Scientist: The target is the DUF5301 domain-containing protein from Paenibacillus.

Target sequence: MDKIDATEITSIEILKSSNDEQIKVDDPKVIEKIIHEFSDVKLRRSNASEKPTETYWISLFVNKGLRFGLNLTDTNFLYITDLASKNKYHSGNFKITSKFDGESITSLFK

Starting minibinder sequence: SSYRVLLNLVQAQLVILDNILEGYEVDEEEAQDAINLIYRDLGGDTEMFDDVIAILEKIANGEEYSKEEVEKAYNIAKEIKERAEKALAQ

Predicted structure:
């Protein structure tokens, strides 16, 4: 299900919702690490609405165009928004069902 | 900070609404997921999205809706997007 081409993503912006901290990542090695962690997860579509205590908005850019929006919760839910795809990727909420700690995201914040 | 959250939310909403206006099917689970996202991030202060939520609820429940209702919701989401973009550019 993960059709994100890491070589096309030129920057990632991450907003930590609890304190409005925002960082921008444009180092290709860090971008590839983030994409790799999310590409390897197993997902199950879920309508559950658990109230999280932390969310991250993760915006994946191709140049100046937003390509994907990801909302990751501390309860391992992931909402995916595919903003431009000829393959008609669908937005949706998913539960992460594989081992996932989100270290590629959380390690960027102090 | 709230403008970045609003921008992200309306972009998700616009994907769904645009698909409906282009004649593509949006299933009940997609609509419910979009509703849940709005409440997840706004914590109950969702008044500005009332018309968008109303359309999404109809889709999630398999109810009938008009093209005019979808167009109204689409225009509201576009206005919020444009306002958020302008605020973030300052």
């Amino acid at each position: 299900m993960d059709k994100i081409d890491a070589t096309e993503i030129t920057s990632i912006e991450i907003l930590k919702s609890s304190n409005d901290e925002q960082i921008k990542v444009d180092d290709p090695k860090v971008i590839e690490k983030i994409i790799h962690e999310f590409s390897d997860v197993k997902l199950r579509r879920s309508n559950a609405s658990e109230k999280p205590t932390e969310t991250y908005w993760i915006s994946l850019f191709v140049n100046k165009g937003l390509r994907f929006g990801l909302n990751l919760t501390d309860t391992n839910f992931l909402y995916i928004t595919d903003l431009a795809s000829k393959n008609k990727y669908h937005s949706g909420n998913f539960k992460i069902t594989s081992k996932f700690d989100g270290e590629s995201i959380t390690s960027l914040f102090k | 900070s709230s403008y970045r959250v609003l921008l992200n939310l309306v972009q998700a909403q616009l994907v769904i609404l645009d698909n409906i206006l282009e004649g593509y099917e949006v299933d009940e689970e997609e609509a419910q997921d979009a509703i849940n996202l709005i409440y997840r991030d706004l914590g109950g202060d969702t008044e500005m999205f009332d018309d968008v939520i109303a359309i999404l609820e109809k889709i999630a429940n398999g109810e009938e809706y008009s093209k005019e209702e979808v167009e109204k919701a689409y225009n509201i989401a576009k206005e919020i997007k444009e306002r958020a973009e302008k605020a973030l550019a300052q």

Colleague: Every structure and effect on binding here is computed from a model's assessment of the interface, not measured.

Scientist: The first round is D33W. What does the binder's aspartate touch, and how does tryptophan fare?

Colleague: D33, on helix 2, forms a salt bridge with target R45, hydrogen-bonds to the N93 backbone and lies against Y79, G92 and N93. The change is predicted to impair binding. No reliable bound arrangement emerges, perhaps because the large ring cannot fit there.

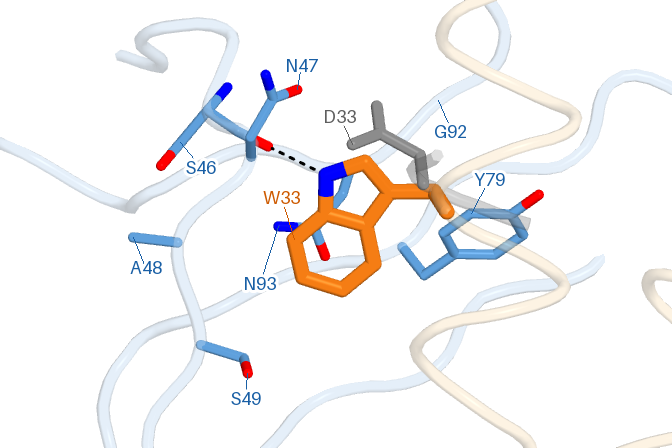
D33W near target Y79, G92 and N93, with the old side chain gray, the new one orange and target residues blue. Dashes in these pictures mark polar contacts in a single prediction; a bond that most other predictions lack is treated as absent in the text.

Scientist: What about L9I, on helix 1?

Colleague: Binder L9 rests against target W57. The isoleucine variant is predicted to bind more weakly, and its placement is uncertain. Both residues are hydrophobic, but isoleucine branches nearer the backbone, which may suit the ring less well.

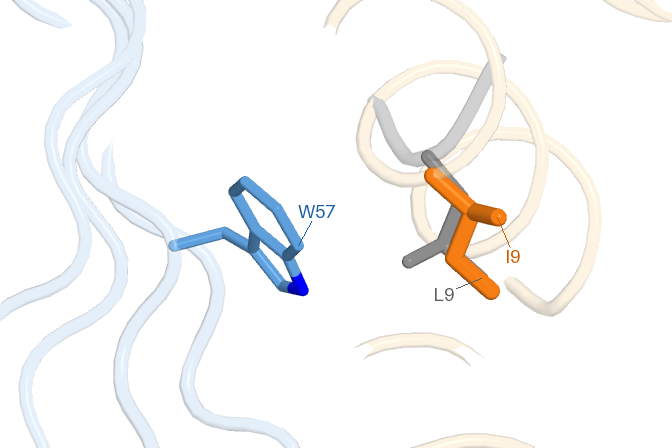
L9I beside target W57, with the variant laid onto the parent's pose.

Scientist: And V5L, a turn earlier?

Colleague: Binder V5 only grazes target L15 and W57. With leucine, the modelled interface improves greatly, and this becomes the parent, the design that further changes build on. L5 settles against target L15, probably because the longer side chain reaches that hydrophobic surface. Binder R4 gains contact with target Q22 but loses its salt bridge to E13, and binder L9 loses its packing against target W57.

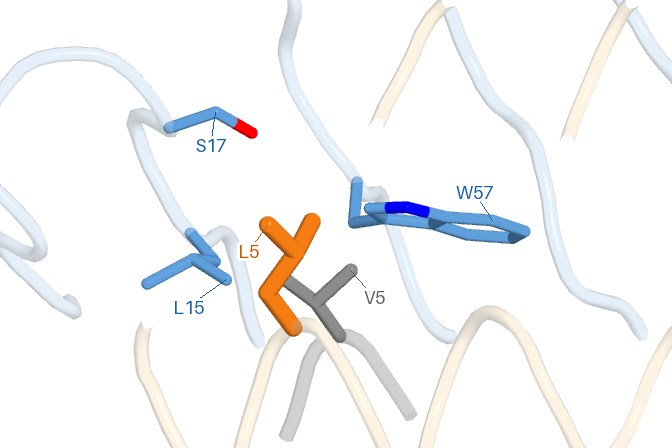
V5L with target L15, S17 and W57.

Scientist: What happens with R4Y, next door?

Colleague: Binder R4 lies along target L15 and Q22 and hydrogen-bonds to Q22. Tyrosine is predicted to impair binding severely, leaving no dependable pose. A rigid ring may be unable to copy arginine's combination of a flexible stem and a charged tip.

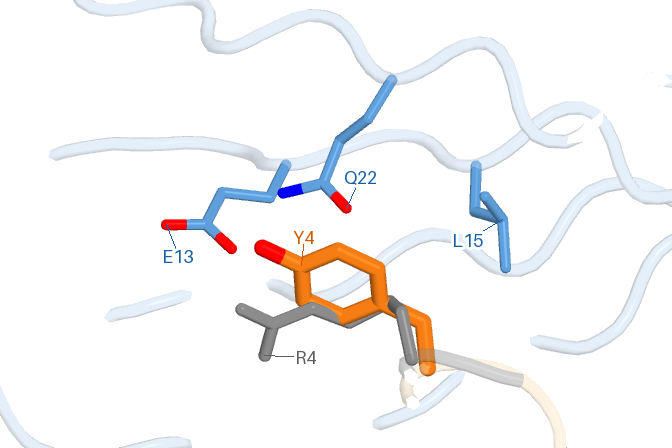
R4Y laid onto the parent's pose, with target E13, L15 and Q22.

Scientist: How does E30A fare, on helix 2?

Colleague: In the parent, E30 touches target H90 and hydrogen-bonds to it. The modelled interface deteriorates sharply. The binder cannot be placed with confidence, which suggests that alanine gives up a useful hold on that target loop.

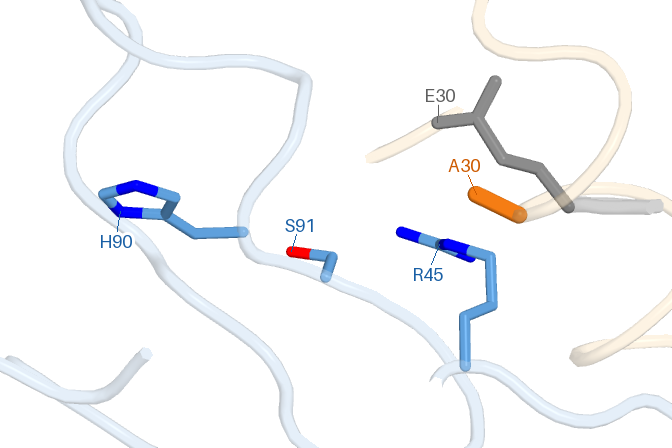
E30A with target R45, H90 and S91.

Scientist: And E30D, at the same position?

Colleague: This keeps the charge of the glutamate that meets target H90, on a side chain one carbon shorter. It too is predicted to bind far more weakly, with no settled pose. Charge alone seems insufficient, and glutamate's reach probably matters.

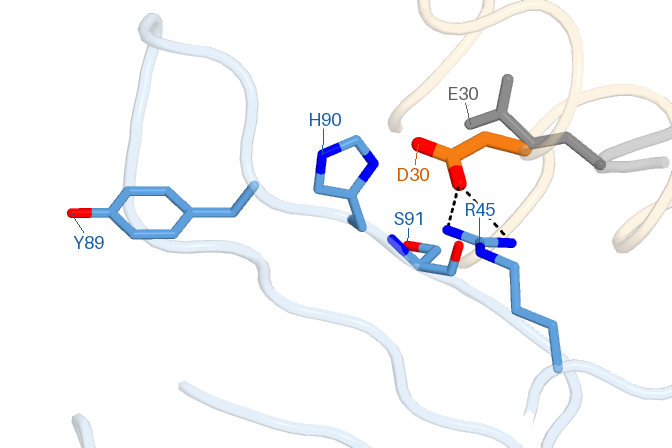
E30D with target R45, Y89, H90 and S91.

Scientist: What does D41N do, further along helix 2?

Colleague: Binder D41 hydrogen-bonds to target W57 and N71. The change is predicted to improve binding and is carried forward with V5L. N41 gives up the bond to N71 but both bonds to and rests against W57. Binder L5 and L9 now meet that ring too, and binder N8 bonds to target S59, though binder E30 loses its bond to target H90. A neutral amide may be easier than a charge to bury beside tryptophan.

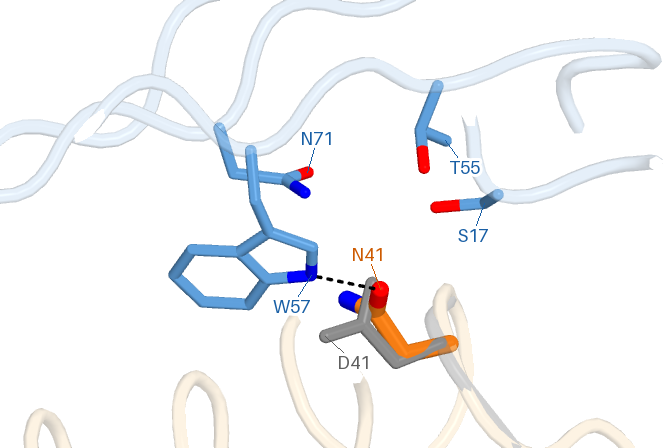
D41N with target T55, W57 and N71.

Scientist: What about its neighbour, with R40N?

Colleague: Binder R40 contacts target P52 and T73 and hydrogen-bonds to N71 and N93. The variant is predicted to bind more weakly. Asparagine retains only the P52 contact, probably because it is too short to span the others.

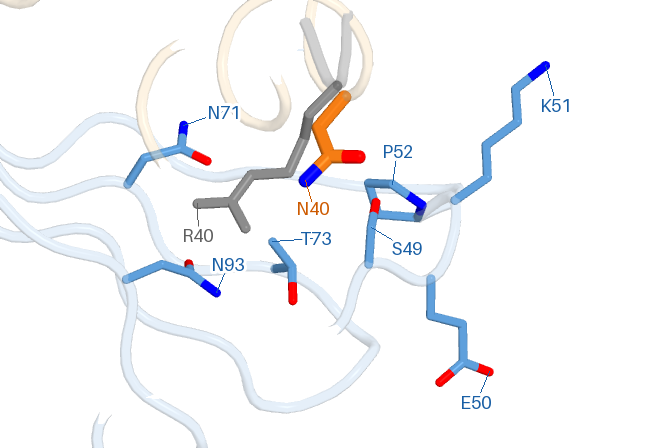
R40N with target P52, N71, T73 and N93.

Scientist: What comes of D33G?

Colleague: Binder D33 still meets target R45, Y79, G92 and N93, and here also bonds to N47. Predicted binding is about the same, so the parent stays. Glycine has only a backbone hydrogen bond to N47, and some contacts elsewhere lapse, but binder E29, Q32 and R40 gain packing against target R45, N47 and T55, respectively. Those gains may compensate. The position seems to tolerate losing its side chain better than gaining tryptophan's bulk.

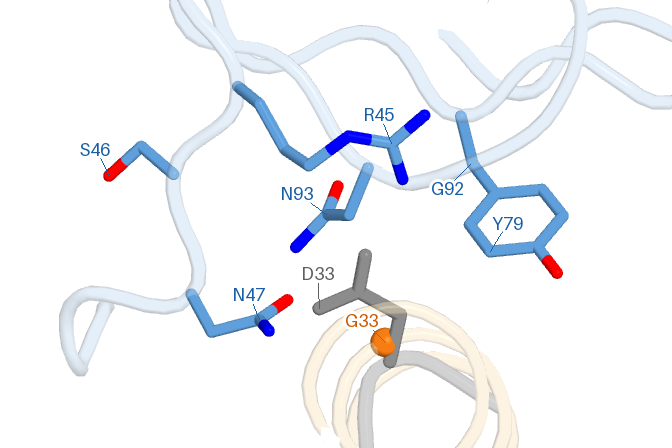
D33G with target R45, N47, Y79 and N93.

Scientist: And L7N, back on helix 1?

Colleague: Binder L7 makes no consistent contact with the target. The modelled interface improves, making V5L/L7N/D41N the parent. N7 has no regular partner either. Elsewhere, binder R4 gains a salt bridge to target D20, and binder R40 loses its bond to the target's N71 backbone. The effect may be indirect, as the contacts don't clearly explain it.

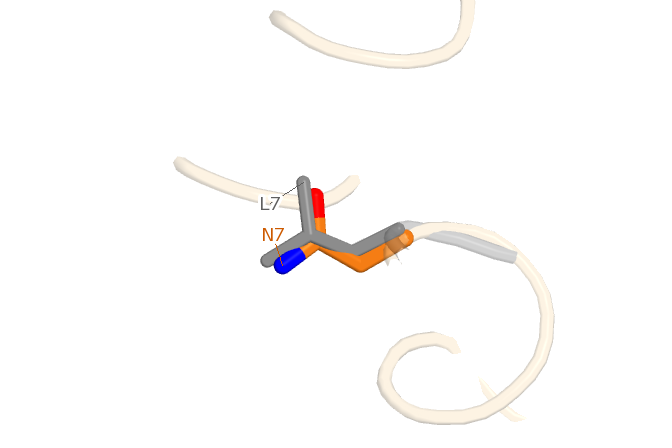
L7N, with no target residue close enough to be drawn.

Scientist: How does N19L turn out?

Colleague: Binder N19, on helix 1, touches and hydrogen-bonds to target H90. The modelled interface holds about level, and the change is not kept. Leucine lies against target K86 and H90, so added packing may offset the missing bond.

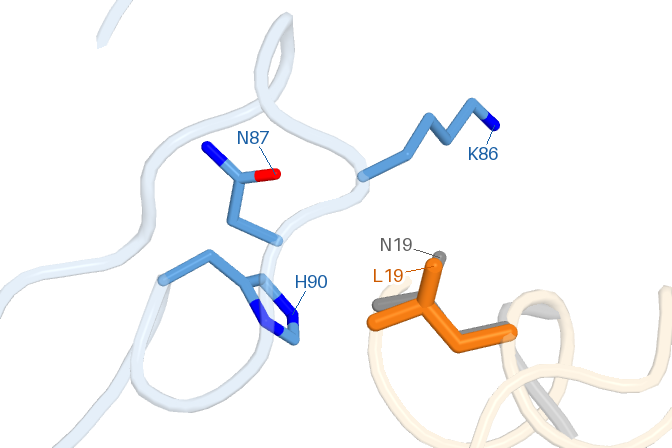
N19L with target K86, N87 and H90.

Scientist: What about L9N?

Colleague: In this parent, L9 sits against target W57. Asparagine is predicted to impair binding greatly. It scarcely reaches the ring, and binder L5 loses its contact there too. Taken with the isoleucine round, this suggests that both leucine's shape and its hydrophobicity matter.

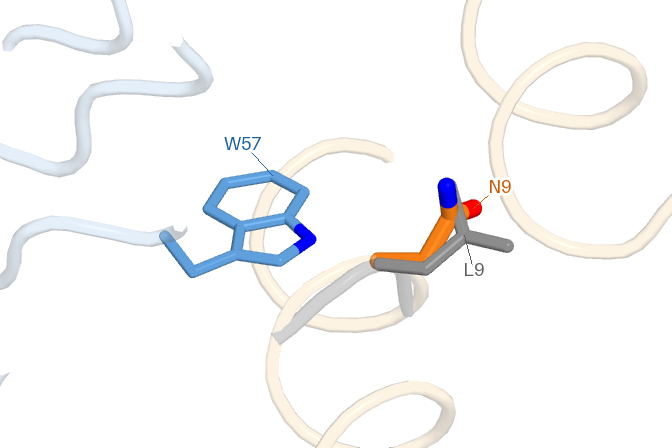
L9N beside target W57.

Scientist: And I16L, on the same helix?

Colleague: Binder I16 just brushes target Y79 and S91. Predicted binding is essentially unchanged, and isoleucine stays. Leucine only skims S91, so probably neither side chain contributes much to the interface.

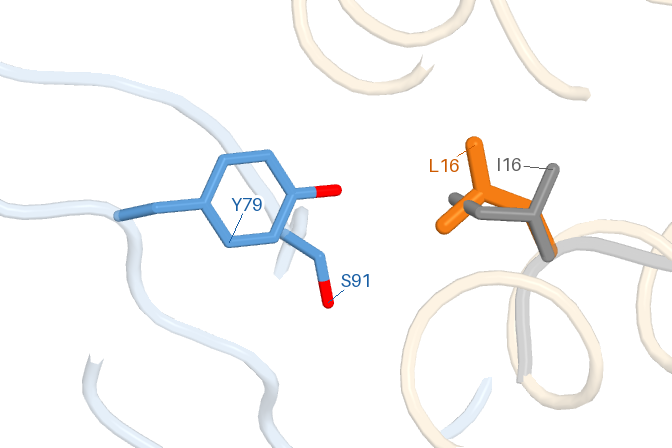
I16L with target Y79 and S91.

Scientist: What does E25D do, in the loop after helix 1?

Colleague: Binder E25 forms a salt bridge with target K88. The variant is predicted to bind about as tightly as the parent and is not adopted. Aspartate has no lasting target contact, which suggests the bridge adds little, as is common for exposed charge pairs.

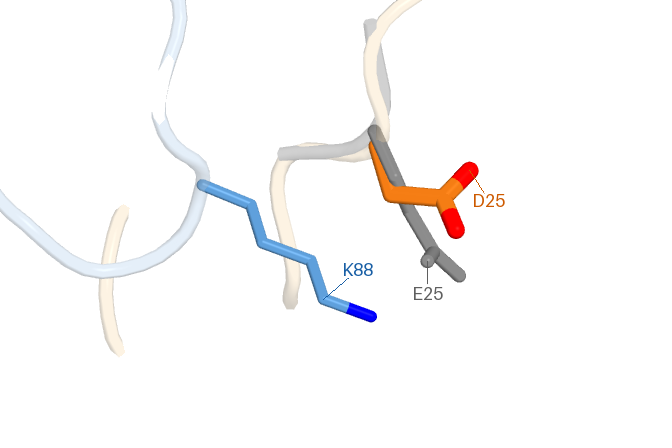
E25D with target K88.

Scientist: How about N41Y?

Colleague: Binder N41 bonds to and leans on target W57. With tyrosine, the modelled interface deteriorates markedly. Y41 hydrogen-bonds to target T55 and N71 and touches both along with W57, but binder L5 loses target W57 and binder N8 loses its bond to target S59. The bulky ring may make its own contacts at the expense of helix 1.

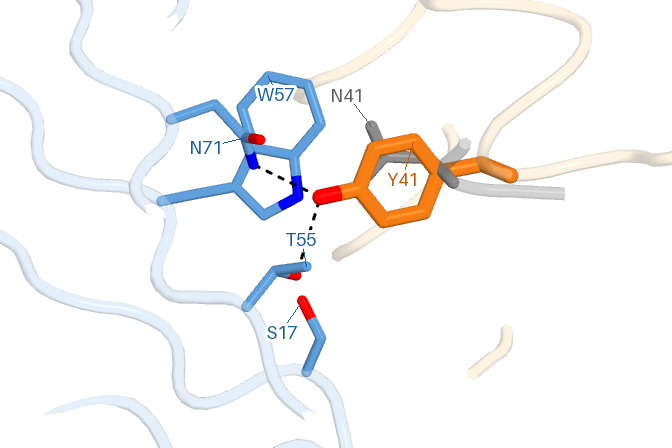
N41Y with target T55, W57 and N71.

Scientist: What happens with T46V?

Colleague: Binder T46, in the loop after helix 2, has no stable contact with the target. Predicted binding hardly moves, and the parent is retained. Valine has no such contact either, which probably explains the indifference.

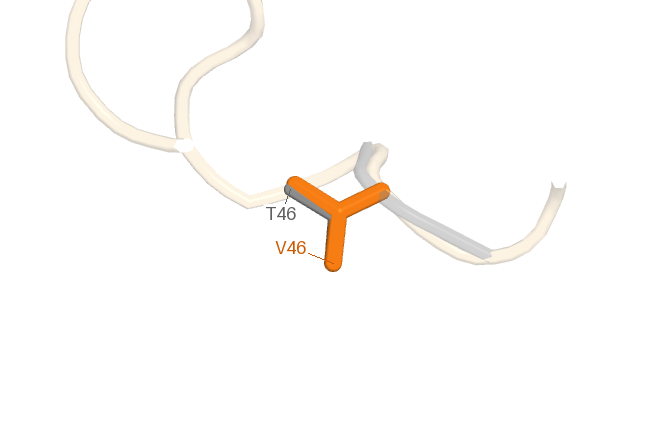
T46V, with no target residue near enough to be drawn.

Scientist: And V15I, on helix 1?

Colleague: Binder V15 nestles against target T81 and L83. The change is predicted to impair binding. Isoleucine keeps those contacts and adds target Y89, while binder R40 regains its bond to the target's N71 backbone. However, binder N8 loses its bond to target S59, so the extra bulk may shift how the helix sits.

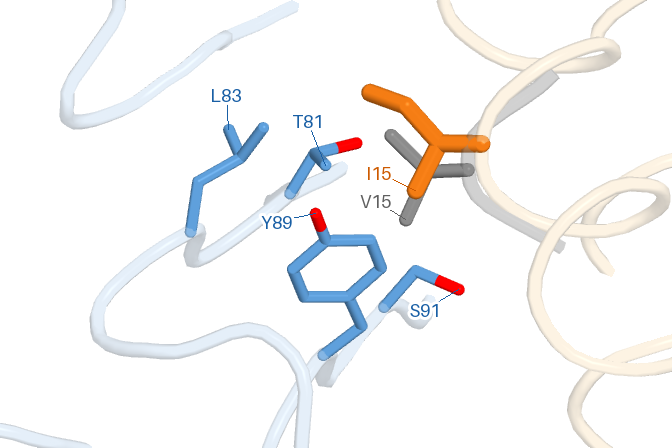
V15I with target T81, L83 and Y89.

Scientist: Which design comes out best overall?

Colleague: V5L/L7N/D41N, which has a confidently modelled interface and is predicted to bind far more tightly than the starting design.

Its sequence: SSYRLLNNLVQAQLVILDNILEGYEVDEEEAQDAINLIYRNLGGDTEMFDDVIAILEKIANGEEYSKEEVEKAYNIAKEIKERAEKALAQ

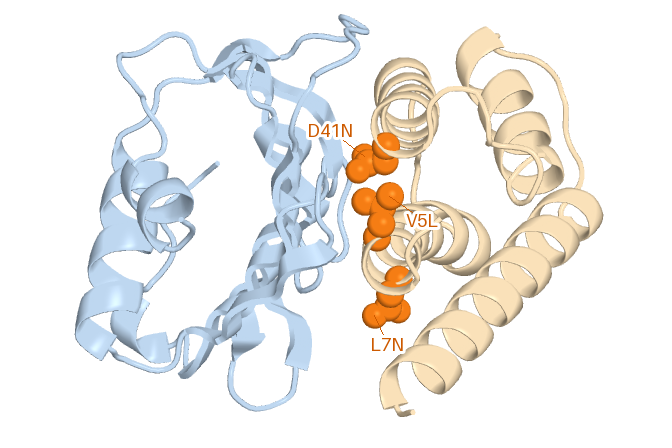
The whole final complex, with the target pale blue, the binder pale orange and the V5L/L7N/D41N side chains as orange spheres.

Scientist: So what does this target want from a binder?

Colleague: The predictions favor a pair of helices fitted closely around target W57 and the neighbouring strands. On the binder, that means leucine at positions 5 and 9, and at 41 a compact, neutral hydrogen-bonding residue, with asparagine preferred to aspartate or tyrosine. Binder N8 and L37 also touch that tryptophan, though no round tests them.

Around this centre, they favor long polar side chains: binder R4 by target L15, D20 and Q22, binder E30 by the target loop containing Y89 and H90, and binder R40 reaching target N71 and N93. Valine is preferred to isoleucine at binder position 15, and asparagine to leucine at 7, the latter for unclear reasons. Binder positions 16, 19, 25 and 46 tolerate the changes tried, and 33 accepts glycine.

The predictions argue against shortening binder residues 30 or 40, putting isoleucine or asparagine at 9, and placing large aromatic rings at 4, 33 or 41. A side chain that gains contacts of its own can still weaken predicted binding, so each change is best judged across the whole interface.